Engineer: The site on the biopolymer transporter ExbD, from Pseudomonadota, mixes greasy methionines and leucines with charged side chains and exposed backbone. How does a minibinder cover the one while satisfying the others?

The target is MPCCAATPCMMPAPRPDAPVFLTVKADHGLALGETNVTEDSLPDALAATTQGNRDARILLRADKTVDYGTLMGVMDQLRAAGYLKVAVVNLQKTGEGSMAP

The starting binder is SNSERLSREERKKYLRTLKIMQAWIDELIEKYPEEISEELKRKYREMKRKVEEAEKNPEAVEKFEELPDEFLKLFLEILAAAA

Predicted complex (target, then binder):
């Protein structure tokens, strides 16, 4: 049986430039990585995860059912905490998840 | 009065969203001015004017509802340029 040779597995400590995932759940709950957080704990959780690096890249994911206002509220909290390098995933082609004719 | 309060609340929700995006774009332009093209800055200025018009004209609710989507698309372009 042919064996699929794996590339060398990266065994990194948390890289300082690694992106941080922030997820907005369908129930409007927040998760930073795999850890549930609240609006009150979000700045502390971000500081712990980024080791205080305000230039850390944050990937913001939102459930497709999350409304526009809720998403922008989370964005405002990121700005207020000083995190401007935010990429929003699953919003490519924004709001047009259905197929075109 | 009660009907005005209800309509005012919906308008405030949309305007709050637009103001959040404006604050974001202002900070991105200030921190990363060379990453954001003059064309994007021009589009942003036009969108700001539309937001001000919508604040003054509450009967434009239907046009107002589509304005956040247009602004969001512009905001995401500016975010991508700065990242």
């Amino acid at each position: 049986m042919p064996c699929c040779a794996a590339t060398p597995c990266m065994m990194p400590a948390p890289r300082p430039d690694a992106p941080v995932f922030l997820t907005v759940k369908a129930d409007h709950g927040l998760a930073l990585g795999e850890t549930n957080v609240t609006e009150d704990s979000l700045p502390d959780a971000l500081a712990a995860t980024t080791q205080g690096n305000r230039d850390a890249r944050i990937l913001l994911r939102a459930d497709k059912t999350v409304d526009y206002g809720t998403l922008m509220g989370v964005m405002d909290q990121l700005r207020a905490a000083g995190y401007l390098k935010v990429a929003v995933v699953n919003l490519q082609k924004t709001g047009e998840g259905s197929m075109a004719p | 009065s009660n009907s005005e309060r209800l309509s005012r609340e919906e308008r405030k929700k949309y305007l709050r969203t637009l103001k959040i995006m404006q604050a974001w774009i202002d900070e991105l332009i200030e921190k990363y001015p060379e990453e954001i093209s003059e064309e994007l800055k021009r589009k942003y200025r036009e969108m700001k004017r539309k937001v001000e018009e919508a604040e003054k004209n509450p009967e434009a609710v239907e046009k107002f509802e589509e304005l956040p989507d247009e602004f969001l698309k512009l905001f995401l372009e500016i975010l991508a340029a700065a990242a």

Analyst: Every structure and effect here comes from a computer model's assessment of the interface, not from measurement. Binder helices 1 and 3 begin against the target helix carrying Met72, Met75 and Arg79, and a neighbouring strand. Each variant edits the parent, the best binder so far.

Engineer: What does Trp24→Gln in helix 1 do, with Lys73→Arg and Leu79→Ile in helix 3?

Analyst: Predicted binding is far weaker. Trp24 hydrogen-bonds to the target's Met75 backbone and lies against its Met75, Arg79, Leu84 and Val86. Binder Leu79 also meets Met75, while Lys73 has no steady partner. The variant cannot be placed reliably, so blaming the lost ring is an inference.

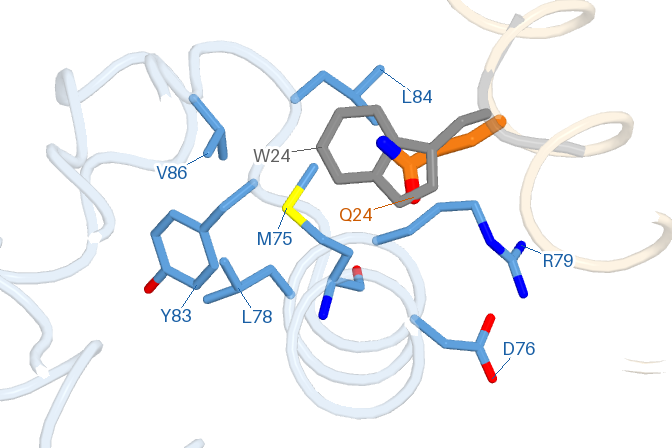
Trp24→Gln is overlaid on the parent's pose, with the old side chain gray, the new orange, and target residues including Met75 and Arg79 blue. These views use one predicted model apiece and draw its polar contacts as dashes; the text goes by what most predictions agree on, which may be fewer bonds.

Engineer: And Glu27→Ala, Pro68→Ile and Ala83→Gln?

Analyst: The modelled interaction gets stronger, making this the parent. Ala27 gives up a salt bridge to target Arg79 but keeps target Leu84. Previously unengaged, position 68 now grazes target Tyr68, and terminal Gln83 gains a hydrogen bond to the target's Val86 backbone. The credit cannot be divided.

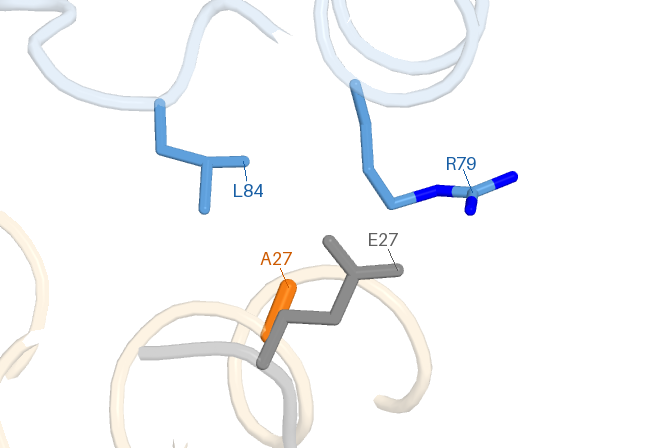
Glu27→Ala is shown beside target Arg79 and Leu84.

Engineer: What about Tyr32→Pro in a loop, with Phe75→Trp and Leu76→Arg in helix 3?

Analyst: The predicted effect is negative. Trp75 keeps target Met72 and Met75 and adds Leu91, but Arg76 only brushes that leucine, and Pro32 loses the tyrosine's faint contacts. A charge may suit this greasy patch poorly.

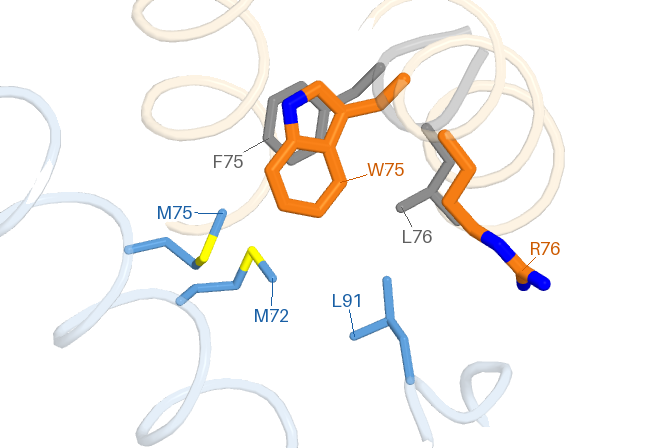
Phe75→Trp and Leu76→Arg appear with target Met72, Met75 and Leu91.

Engineer: Suppose the edits are Phe75→Met and Leu76→Ala instead?

Analyst: Predicted binding is about the same, so the parent stays. The new methionine holds target Met72 but not target Met75, and Ala76 lets go of target Leu91. Binder Leu76 therefore seems dispensable.

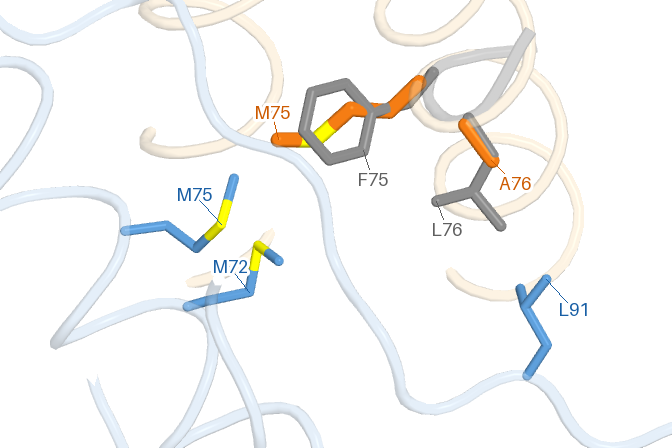
Phe75→Met and Leu76→Ala appear with target Met72, Met75 and Leu91.

Engineer: How do Glu65→Met and Phe75→Tyr fare, both in helix 3?

Analyst: They are predicted to weaken binding. Position 65 stays out of contact, while Tyr75 keeps target Met75 but loses Met72. Its hydroxyl may be unwelcome among methionines, and new contacts elsewhere with target Lys85 apparently do not compensate.

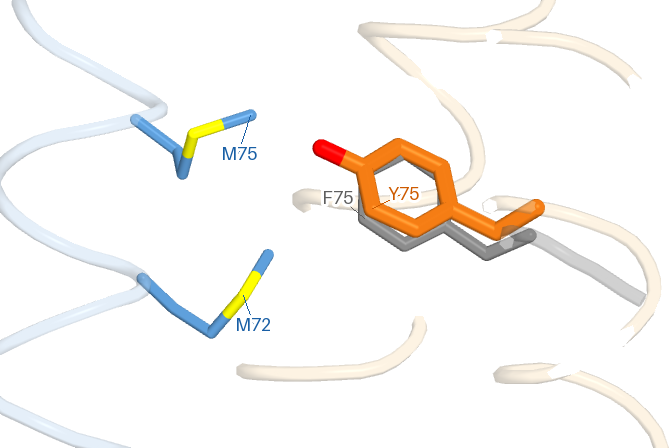
Phe75→Tyr is shown with target Met72 and Met75.

Engineer: And Ala27→Asn with Glu65→Asp?

Analyst: The predicted effect is neutral. Asn27 reaches target Arg79 as well as Leu84, to no evident benefit, and position 65 still has no partner.

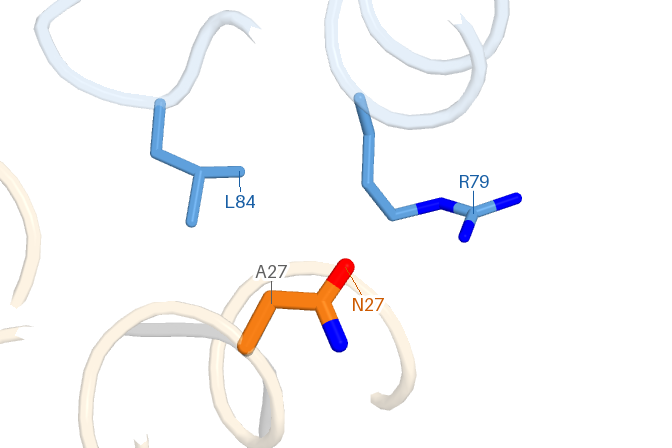
Ala27→Asn is drawn beside target Arg79 and Leu84.

Engineer: What about Thr17→Ile in helix 1, with Gln83→Ala?

Analyst: The modelled interaction hardly changes. Ile17 spreads from target Met72 onto Tyr68 and Gly69, while Ala83 forfeits the hydrogen bond to target Val86. A gain and a loss may cancel, and neither edit is kept.

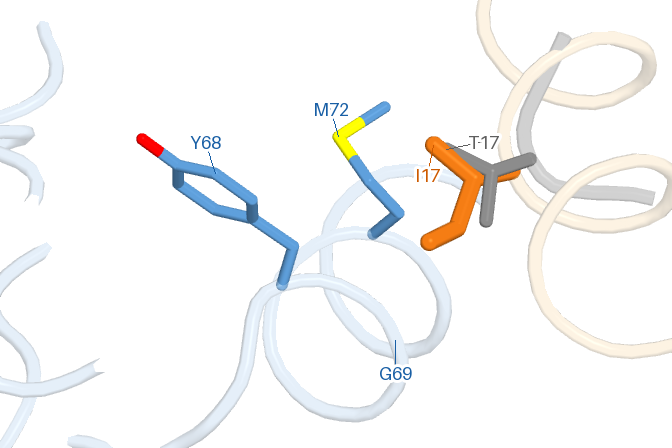
Thr17→Ile appears with target Tyr68, Gly69 and Met72.

Engineer: What happens with Asp69→Pro and Leu72→Phe in helix 3?

Analyst: This variant is expected to be a stronger binder and becomes the parent. Leu72 has no steady contact in the outgoing parent, whereas Phe72 nestles against target Tyr68, Leu71, Met72 and Leu91. Position 69 trades a light touch on target Lys93 for one on Tyr68. The ring plausibly fills a hydrophobic hollow, though the proline may contribute.

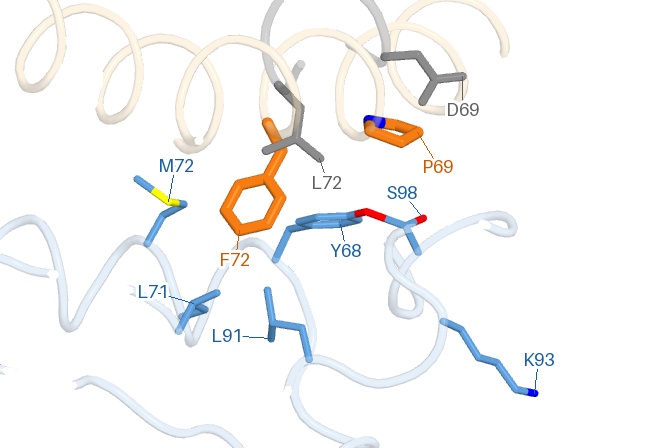
Leu72→Phe and Asp69→Pro are shown among target Tyr68, Leu71, Met72, Leu91 and Lys93.

Engineer: And Thr17→Val, Glu65→Asp and Phe72→Leu?

Analyst: Predicted binding is weaker. Leu72 retains only target Tyr68, Val17 loses target Gly69, and Asp65 drops a glancing contact with target Pro101. This fits a need for the ring's bulk without isolating it.

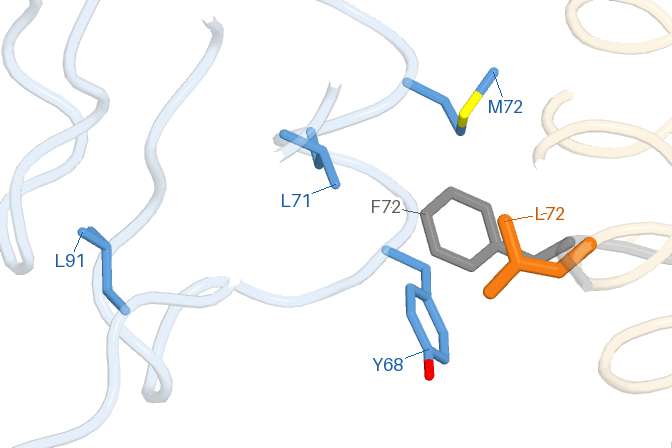
Phe72→Leu appears with target Tyr68, Leu71, Met72 and Leu91.

Engineer: How about Ile20→His in helix 1, with Leu79→Val?

Analyst: Predicted binding holds level. His20 keeps the isoleucine's contacts with target Met72 and Asp76 and hydrogen-bonds to the latter, while the shorter Val79 draws back from target Val86. The new bond may do little more than replace one to water.

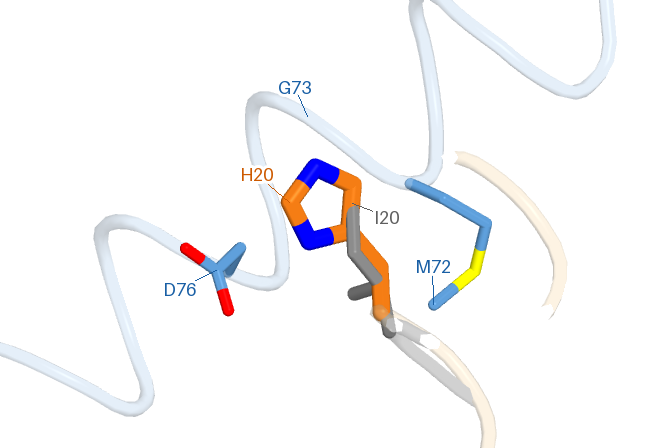
Ile20→His is drawn with target Met72, Gly73 and Asp76.

Engineer: And Ala27→Ser with Pro69→Glu?

Analyst: The predicted effect is negligible. Ser27 adds target Arg79 to its Leu84 contact, and Glu69 skims target Tyr68 as the proline does. Proline does not appear essential there.

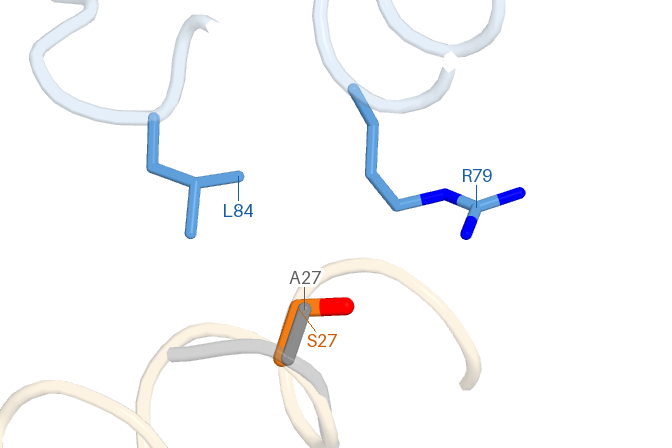
Ala27→Ser is shown beside target Arg79 and Leu84.

Engineer: What do Thr17→Ser and Leu28→Asp do in helix 1?

Analyst: The modelled interaction gets weaker. Ser17 hydrogen-bonds to the target's Gly69 backbone but loses target Tyr68. Asp28, like the leucine, only grazes target Leu84. Lost packing or a charge near that greasy residue could be responsible.

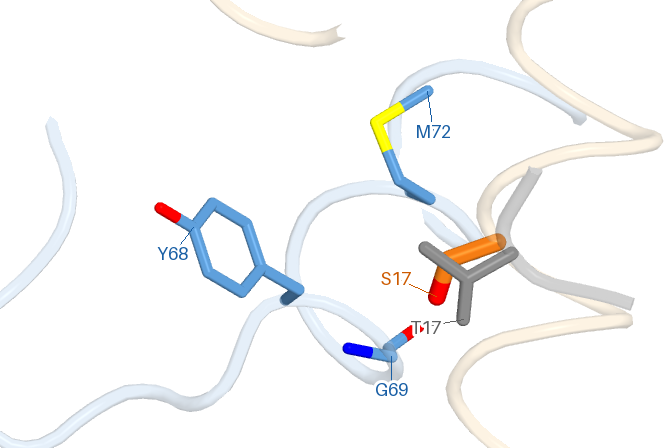
Thr17→Ser appears with target Tyr68, Gly69 and Met72.

Engineer: What about Trp24→Thr with Phe72→Arg?

Analyst: They are predicted to weaken binding greatly, and no dependable bound arrangement emerges. The edits remove the parent's rings beside target Met75 and Tyr68. Threonine is probably too small and arginine too polar to replace them, though either edit could dominate.

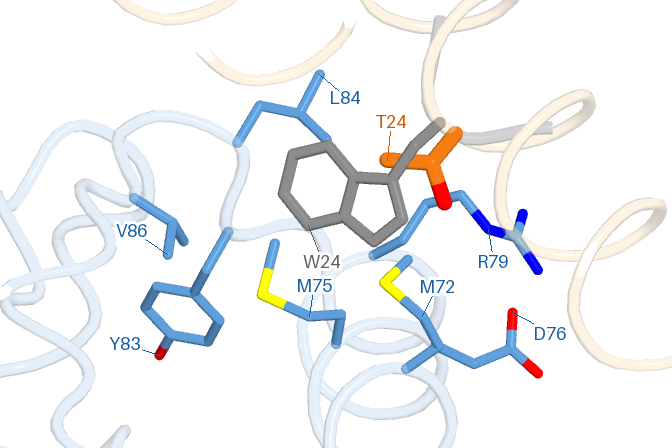
Trp24→Thr is overlaid on the parent's pose near target Met75, Arg79, Leu84 and Val86.

Engineer: And Phe75→Ala with Leu79→Val?

Analyst: Predicted binding is much weaker. Ala75 loses target Met72 and Met75, Val79 scarcely reaches target Val86, and binder Phe72 slips off target Leu91. Since Val79 is tolerated alongside His20, the missing bulk at 75 is the likelier cause.

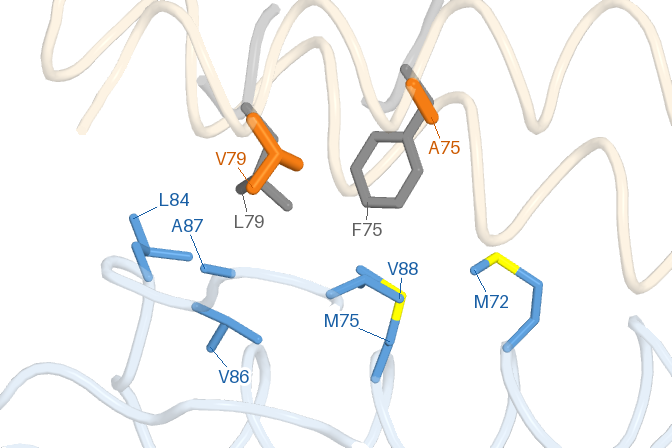
Phe75→Ala and Leu79→Val are shown near target Met72, Met75 and Val86.

Engineer: How do Met21→Phe and Ala23→Val fare in helix 1?

Analyst: The modelled interaction is essentially unchanged. Position 21 still rests on target Met72 and position 23 on target Arg79, so the larger side chains find no new partners. Binder Gln83 gains a hydrogen bond to target Arg57.

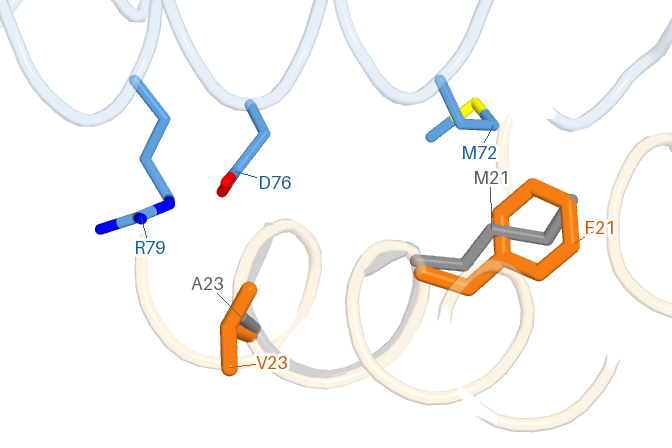
Met21→Phe and Ala23→Val appear with target Met72, Asp76 and Arg79.

Engineer: And Lys19→Arg with Lys31→Asn, in the same helix?

Analyst: The pair is predicted to strengthen binding, and both are kept. Position 19 has no steady contact either way. Asn31 stays against target Leu84 but loses the salt bridge to target Asp55. Binder Gln83 bonds to target Arg57, but it also does so in the preceding neutral variant, so the contacts leave this gain unexplained.

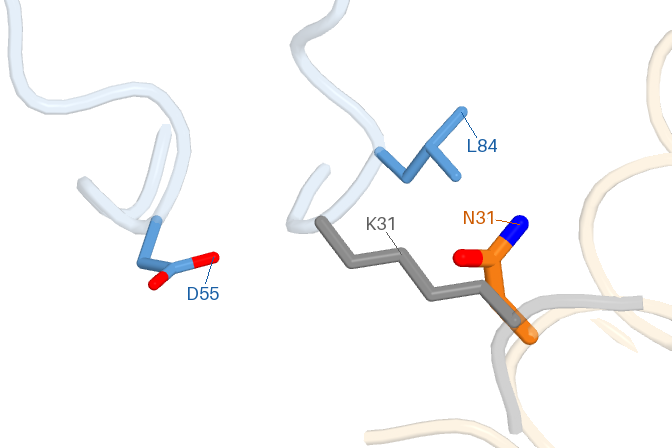
Lys31→Asn is drawn beside target Asp55 and Leu84.

Engineer: Which design is best overall?

Analyst: That last variant, which is expected to be a far stronger binder than the start. It carries Lys19→Arg, Glu27→Ala, Lys31→Asn, Pro68→Ile, Asp69→Pro, Leu72→Phe and Ala83→Gln.

Its sequence is SNSERLSREERKKYLRTLRIMQAWIDALIENYPEEISEELKRKYREMKRKVEEAEKNPEAVEKFEELIPEFFKLFLEILAAAQ

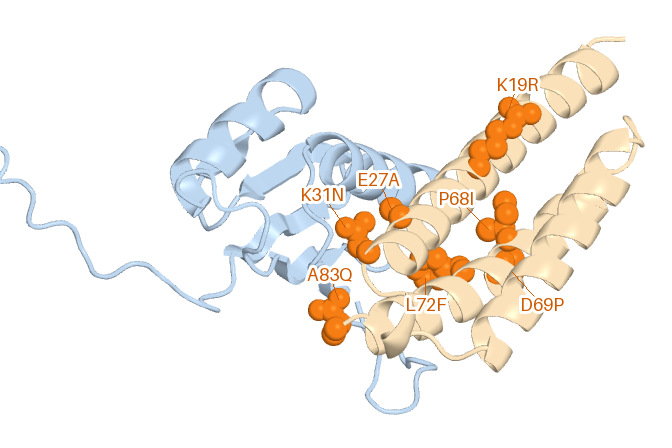
The final complex shows the target in pale blue and the binder in pale orange, with side chains that differ from the start as orange spheres.

Engineer: So what does this target want from a binder?

Analyst: The predictions favor large hydrophobic side chains around target Met72 and Met75. On the binder, that means tryptophan at 24, which also bonds to target backbone, phenylalanine at 72, and phenylalanine or perhaps methionine at 75. Thr17, Ile20 and Met21 add packing, and Gln83 supplies hydrogen bonds at the edge. Position 27 accepts small neutral residues, and neither starting salt bridge seems necessary.

Because the edits come in groups, individual lessons remain inferences. The predictions disfavor small or polar replacements at binder positions 24, 72 and 75, and possibly charges at 28 and 76, beside the target's leucines.